# Shaping a minibinder against a DMP19-family protein

The target is a DNA mimic protein DMP19 C-terminal domain-containing protein from Sphingomonadales. Its binding site is a broad, mostly helical surface that mixes charged, polar and hydrophobic side chains.

Target sequence: MEKIPCKDCGALILPVTAENTGGICMACKQGIRADIEKSRAYYASLREYDPVQELWKSLVKKSSNEPNLSTLTPEERLYFSVCLLEGEVYNGGFDQYFSNSSGRYYKDAISGLSEIGAYNSLEIAQKASDVFFGKSLPPEDRAERWDIMKKARRWSFLPAKREALIDELDKAFYEDPDNLLDLLTAYAEAHNLTRPFEKKS

Starting minibinder, 87 residues: MFKLSKKKMEKELNFFLRFVDDVELFEENVREFSRFFNRHLGNFDDETVKKAEEYLAYLKKLMKTYPAEELIDEFKDLIYYLLGKPK

A model of the two together, with the target as the first chain:
Amino acid sequence: MEKIPCKDCGALILPVTAENTGGICMACKQGIRADIEKSRAYYASLREYDPVQELWKSLVKKSSNEPNLSTLTPEERLYFSVCLLEGEVYNGGFDQYFSNSSGRYYKDAISGLSEIGAYNSLEIAQKASDVFFGKSLPPEDRAERWDIMKKARRWSFLPAKREALIDELDKAFYEDPDNLLDLLTAYAEAHNLTRPFEKKS
Amino acid sequence: MFKLSKKKMEKELNFFLRFVDDVELFEENVREFSRFFNRHLGNFDDETVKKAEEYLAYLKKLMKTYPAEELIDEFKDLIYYLLGKPK
């Protein structure tokens, strides 16, 4: 690499660029170098601040303090319950989602998927619920869900086929047919759930 | 062409920035960036569009002669320029 420094800003440029510009980078020639560096500095300052991650942290803290979610707005409740479903299923499948405390929020999650238009994900989640709980909603009580799921495993007429069906539903959800990140991000933005980082100078 | 929100434009431009260092995908990423930019000219004022088009043409000309490793910083500069400019 035979790059040389721009005479104006010091950025390393190809010799052909320097020949064509009289020794400066293209950004300096166009008068845009200052805009570039302002943008670069701004995004460097944001690397430790992620408004989506900060939103999630806030909601996790609120839900840990109040598991019935009484301190969440309806919009925060939707965002929390759908994100929790997604995270748990990606981590350990629908079995994990329903086995963990996360399964408490299933009703909120399916209502939320419907509201944001995630109809393929909704269908997948409902089919997974049907495998474990039949036509009944999963109980909010974790011990009750565990009892039902254990009985379903022990009394399944075709246990290998049931496991294969759950695996297929996990995979279908993982393929993300509705693009849940985009839908959830749009929902959070539409309802002002995220806050942009504000710098004061 | 519909105008993206400032936040959505920021997300999309940061996506390109995330992969800018990938030398094997560099040419594909510049092509995809060009398509994206041309679909969303309405997000930028006329001066920004003109300068970005000139810069992109400069970058594409260099790509005919130089490998991706030599051009990553130039592509980064263009992306950072646009990140600060959405209407």

All structures and binding outcomes here are computed predictions, and none comes from an experiment. Each mutant edits the best binder so far, called the incumbent, and is compared with it.

## Helix 1 and the C-terminal helices

What happens when p.Glu10Phe, p.Leu62Gln and p.Tyr80Thr are combined?

Result: a large predicted loss, so the starting design stays. Originally, binder Glu10 in helix 1 hydrogen-bonds to target Tyr43, Leu62 in helix 3 rests against target Leu14, and Tyr80 in helix 4 lies over target Ser39 and Arg40. The mutant cannot be placed reliably, so its contacts are unknown and no single edit can be blamed.

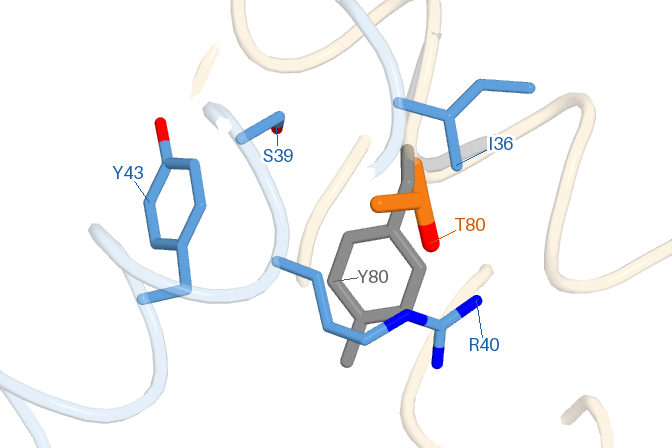
The p.Tyr80Thr edit, with the mutant laid onto the earlier pose, shows the old side chain in gray, the new in orange and target Ile36, Ser39, Arg40 and Tyr43 in blue. Throughout, dashed lines are the polar contacts of just the one model drawn; the text counts only contacts that most of the models share.

How does p.Phe15Arg fare alone in helix 1?

Result: it outperforms in silico and becomes the incumbent. The phenylalanine has no stable partner, whereas the arginine grazes target Trp56, Cys83, Glu86 and Gly87. Binder His40 also gains contact with target Tyr174. A flexible, polar side chain probably suits this partly acidic patch better than a hydrophobic ring.

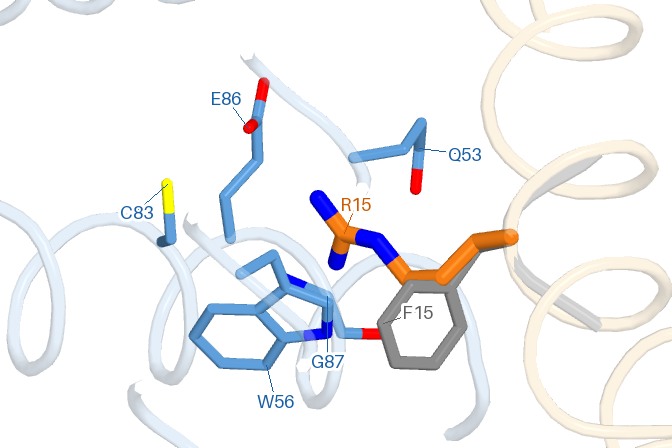
The p.Phe15Arg edit near target Trp56, Cys83, Glu86 and Gly87, with the old binder laid onto the new pose.

What do p.Glu54Gln, p.Leu62Phe and p.Tyr80His do together?

Result: the mutant comes out far behind in the prediction and is dropped. Binder Gln54 keeps the hydrogen bond to target Gln30, Phe62 trades target Leu14 for Val16, and His80 adds a hydrogen bond to target Ser39. However, binder Lys51 and Tyr55 lose contacts with Gln30. The bulkier Phe62 may disturb how helix 3 sits.

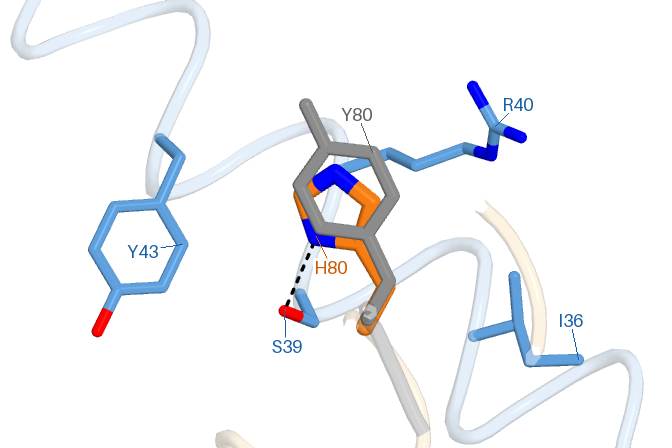
The p.Tyr80His edit beside target Ile36, Ser39, Arg40 and Tyr43.

What about p.Glu10Trp with p.Lys51Arg?

Result: the pair is inferior by the score, and the incumbent stands. Binder Trp10 touches target Tyr43 and Leu46 but lacks glutamate's hydrogen bond. In helix 3, Arg51 stays against target Gln30 and Ile32 while losing lysine's bond to the Gln30 backbone. The binder shifts, and its Phe2 leaves target Asp167, Lys171 and Tyr174.

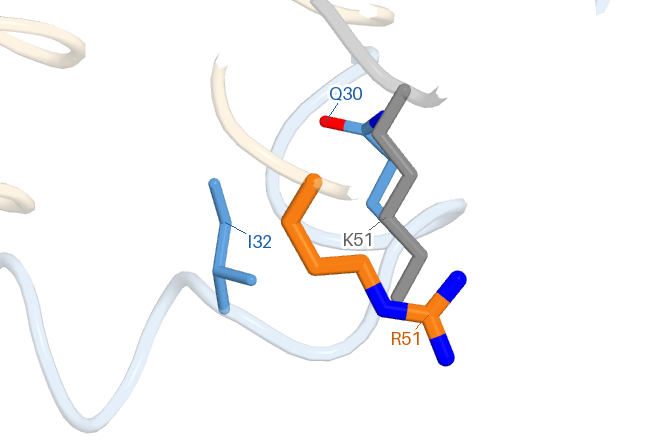
The p.Lys51Arg edit next to target Gln30 and Ile32.

Does p.Glu54Thr matter on its own?

Result: the prediction is essentially level, and the edit is not kept. Threonine still touches target Gln30 but lacks glutamate's hydrogen bond, and binder Lys51 and Tyr55 again lose contacts there. Those interactions therefore look dispensable, which points to positions 62 and 80 as likelier causes of the large loss seen with p.Glu54Gln.

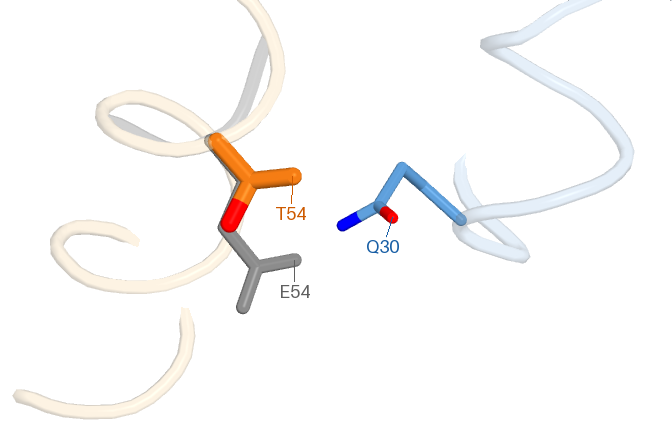
The p.Glu54Thr edit facing target Gln30.

## Helix 2 and the surrounding contacts

How does the binder respond to p.Arg15Gln and p.His40Phe?

Result: the predicted effect is about neutral, so the incumbent remains. Binder Gln15 brushes target Gln53 and Trp56 and no longer reaches Glu86. In a binder loop, Phe40 lies against target Tyr90 and Tyr174, giving up histidine's hydrogen bond to the Tyr90 backbone. Position 15 may not strictly need a charge, though the edits could offset each other.

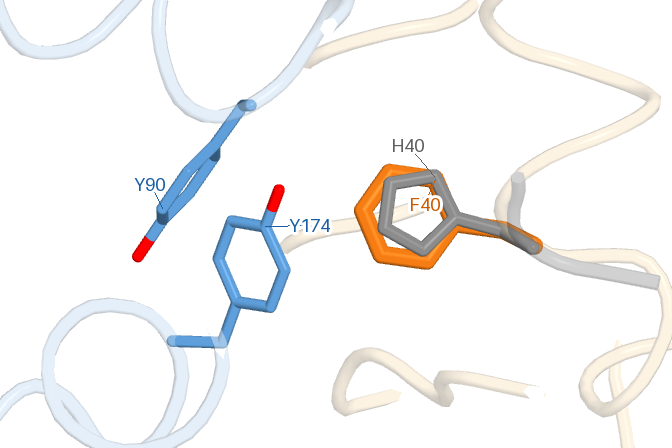
The p.His40Phe edit with target Tyr90 and Tyr174.

What follows from p.Lys7Arg, p.Arg18Val and p.Glu32Tyr?

Result: a predicted gain, and all three are carried forward. In helix 2, binder Glu32 sits near target Glu88, another negative charge. Tyr32 instead hydrogen-bonds to Glu88 and the backbone of target Gly87. In helix 1, Val18 retains contact with target Gln53 and Lys57, while Arg7 loses a faint touch on target Leu181. Relief of charge repulsion, at Glu88 and perhaps Lys57, is a plausible explanation, but no edit is isolated.

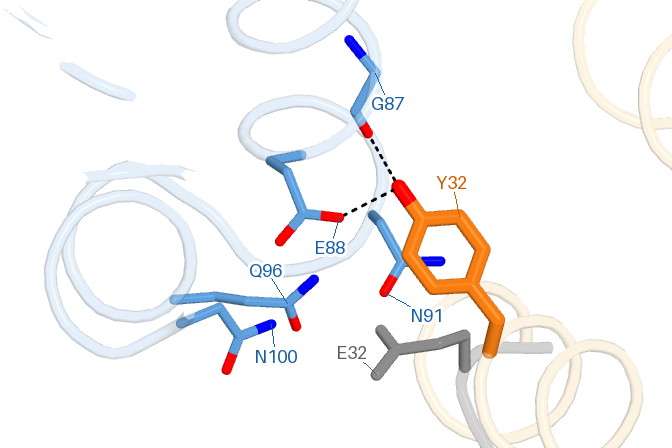
The p.Glu32Tyr edit among target Gly87, Glu88, Asn91, Gln96 and Asn100.

## Helix 3 and the target's N-terminal region

Where do p.Glu54Gln and p.Glu70Arg leave the design?

Result: roughly tied by the score, so neither is adopted. Binder Gln54 preserves the hydrogen bond to target Gln30. In helix 4, Arg70 keeps the backbone bond to target Lys3 and the contact with target Leu14, and adds a bond to the target's Met1 backbone. The charge reversal may be tolerated because the retained contacts do not need an acid.

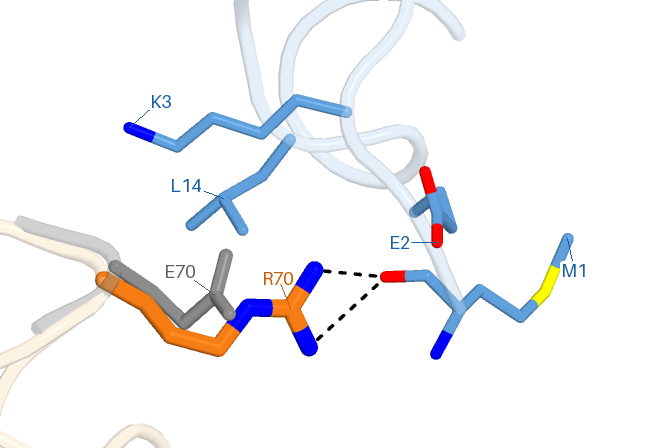
The p.Glu70Arg edit near target Met1, Glu2, Lys3 and Leu14.

What is the effect of p.Lys11Arg, p.Glu27Asp and p.Lys51Asn?

Result: this mutant comes out ahead in the prediction and takes over as incumbent. In helix 1, Arg11 leans on target Leu181 as lysine does, while position 27 in helix 2 has no lasting contact either way. Binder Asn51 keeps its backbone bond to target Gln30 and its contact with Ile32. These contacts do not explain the gain.

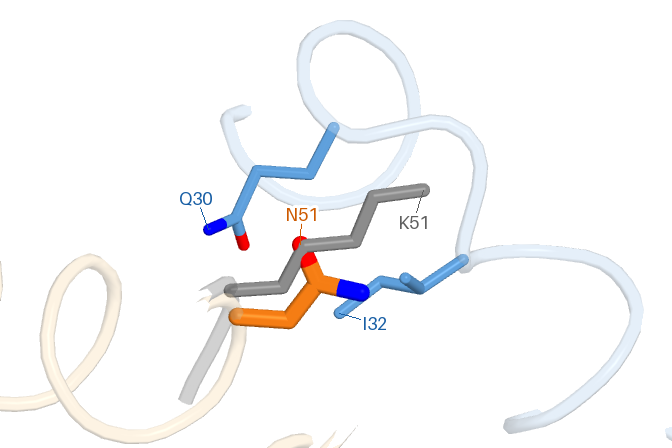
The p.Lys51Asn edit beside target Gln30 and Ile32.

What does the smaller side chain of p.Tyr58Val change?

Result: little in silico, and the incumbent keeps its tyrosine. Valine still meets target Met26 but gives up the hydrogen bond to target Thr17. Binder Leu62 also parts from target Leu14. Apparently neither that contact nor the tyrosine's bond is essential.

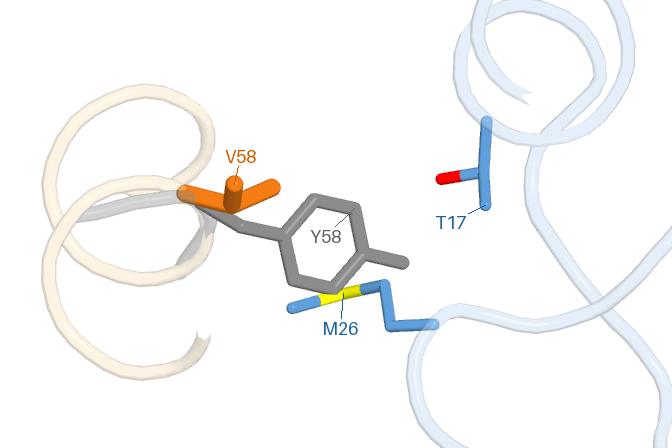
The p.Tyr58Val edit with target Thr17 and Met26.

How do p.Phe19Ile, p.Arg35Asn and p.Tyr55Phe perform?

Result: the mutant underperforms in silico and is set aside. In helix 1, Phe19 covers target Trp56 and Lys57, but Ile19 finds no steady partner. In helix 2, Arg35's hydrogen bond to target Asn91 fades to a glancing contact. Binder Phe55 keeps target Met26 and adds Ala27, so the two shortened side chains seem the likelier cause.

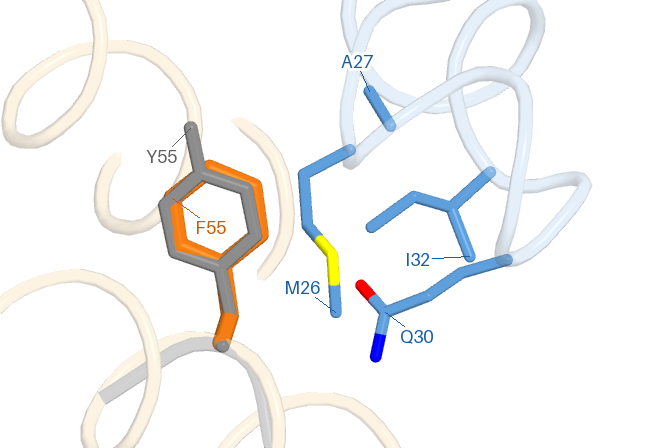
The p.Tyr55Phe edit among target Met26, Ala27, Gln30 and Ile32.

## The binder's N-terminal half and the target's aromatic patches

What comes of pairing p.Asn14Arg with p.Phe36Leu?

Result: the predicted effect is positive, and both edits join the incumbent. In helix 1, Asn14 only skims target Tyr43, whereas Arg14 lies against it, forms a salt bridge with target Asp50 and makes a backbone bond to target Gln53. In helix 2, Leu36 settles against target Tyr90, which phenylalanine hardly reaches. Charge pairing and a closer hydrophobic fit could both contribute.

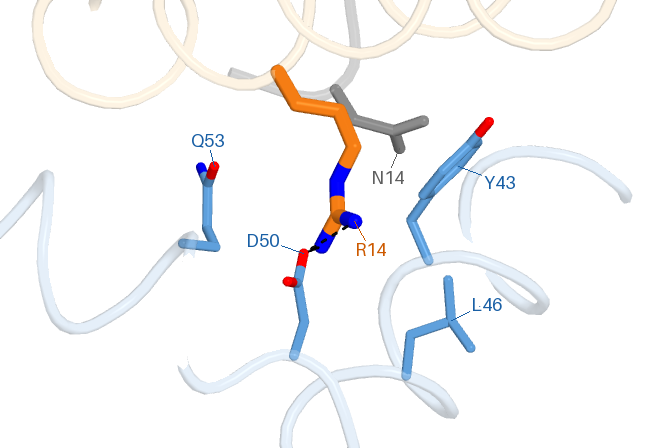
The p.Asn14Arg edit near target Tyr43, Leu46, Asp50 and Gln53.

What happens with p.Arg11Lys, p.Arg39Asn and p.Glu70Asp?

Result: a predicted loss, leaving the incumbent in place. Binder Arg11 by now bonds to target Asp50 and Gln53, while lysine pairs with target Glu86 instead. In helix 2, Asn39 bonds to the target's Asn91 backbone but forfeits arginine's salt bridge to Asp170 and hydrogen bond to Tyr174. Binder Asp70 loses the salt bridge to target Lys3. Shorter reach may be the common problem.

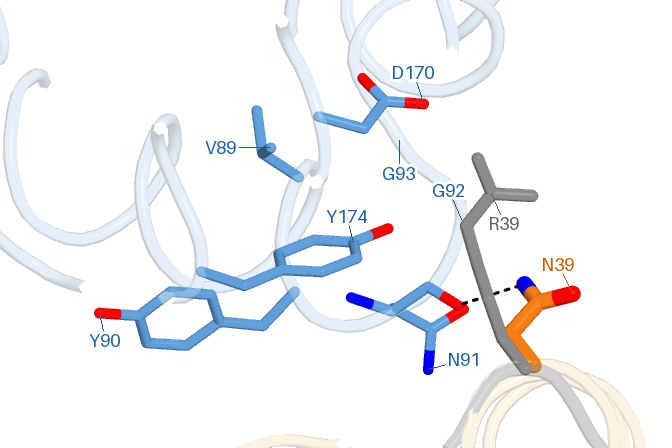
The p.Arg39Asn edit beside target Asn91, Gly92, Asp170 and Tyr174.

And what of p.Lys3Phe, p.Arg39Phe and p.Leu83Gln?

Result: far inferior by the score, this mutant is discarded. Binder Phe39 touches target Tyr174 but cannot replace arginine's polar bonds. In the N-terminal loop, Phe3 loses lysine's light contact with the same tyrosine. In helix 4, Gln83 stays against target Tyr43 without leucine's backbone bond. Both mutants lacking Arg39 fall behind, which suggests that it matters, although each carries other edits.

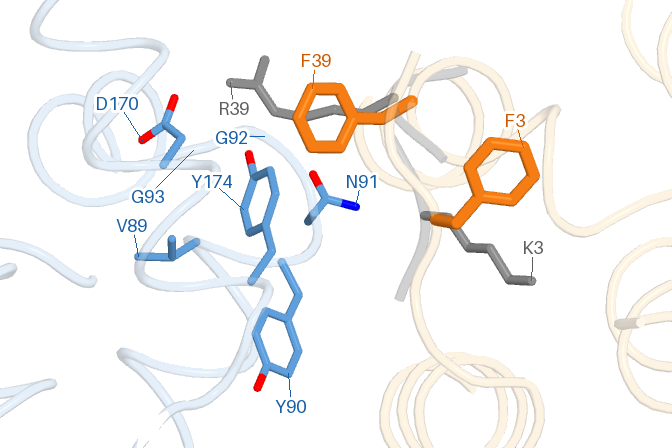
The p.Arg39Phe and p.Lys3Phe edits with target Tyr90, Gly92, Asp170 and Tyr174.

How does p.Leu4Glu combine with p.Val18Phe?

Result: the predicted effect is strongly negative, and neither edit is kept. Binder Leu4, in the N-terminal loop, nestles against target Tyr90 and Tyr174, whereas glutamate holds no contact. Val18 spans target Trp56, Lys57 and Val60, but phenylalanine meets only Trp56. Binder Phe2 also loses its hold. A charge probably suits the aromatic patch poorly, and the new ring may fit awkwardly.

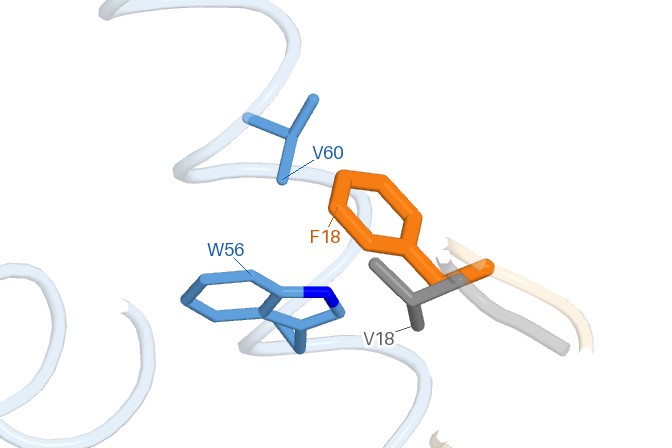
The p.Val18Phe edit by target Trp56 and Val60, with the old binder laid onto the new pose.

What do p.Phe2Val and p.Leu36Tyr bring?

Result: the pair underperforms by a wide margin in silico, so the incumbent holds. Binder Val2 keeps target Tyr174 but loses Lys171, and Tyr36 touches target Asn91 as well as Tyr90. Binder Arg11 loses its bonds to target Asp50 and Gln53. A smaller loop anchor, a bulkier residue 36 or both may unsettle helix 1.

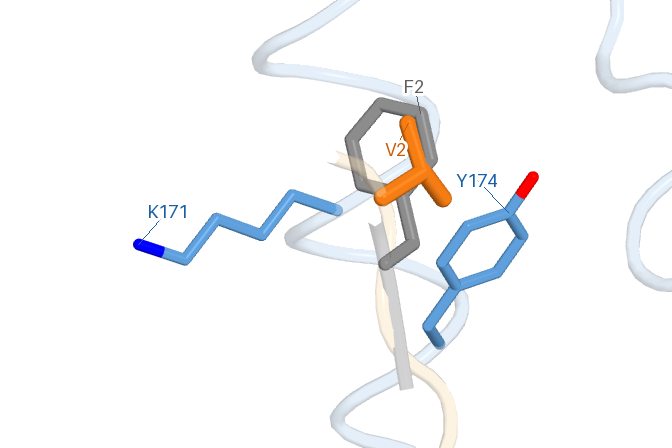
The p.Phe2Val edit next to target Lys171 and Tyr174.

## The whole interface

The best design is the mutant that adds p.Asn14Arg and p.Phe36Leu. It also carries p.Lys7Arg, p.Lys11Arg, p.Phe15Arg, p.Arg18Val, p.Glu27Asp, p.Glu32Tyr and p.Lys51Asn. It comes out far ahead of the start in the prediction, with a confidently modelled interface.

Final sequence: MFKLSKRKMERELRRFLVFVDDVELFDENVRYFSRLFNRHLGNFDDETVKNAEEYLAYLKKLMKTYPAEELIDEFKDLIYYLLGKPK

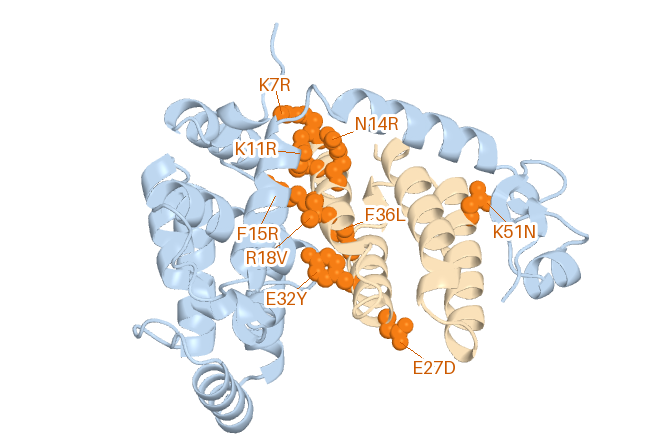
The final complex, with the target pale blue, the binder pale orange and side chains that differ from the start as orange spheres.

The predictions favor long, positive side chains facing the target's acids. Binder Arg11 and Arg14 pair with target Asp50, Arg15 with target Glu86, and Arg39 with target Asp170. Only p.Phe15Arg shows a gain in isolation, so the other preferences are inferred from combined edits.

They also favor hydrophobic residues of suitable size: binder Phe2, Leu4 and Leu36 around target Tyr90 and Tyr174, and binder Val18 and Phe19 over target Trp56 and Val60. Near target Glu88 and Asn91, the preferred partners are an uncharged Tyr32 and a hydrogen-bonding Arg35. Binder Glu10, Tyr80 and Leu83 appear worth keeping around target Tyr43, while positions 54 and 58 accept smaller residues.

The predictions argue against acids at binder positions 4 and 32, aromatic rings at 10, 18 and 36, and shorter replacements for Phe2, Phe19 or Arg39.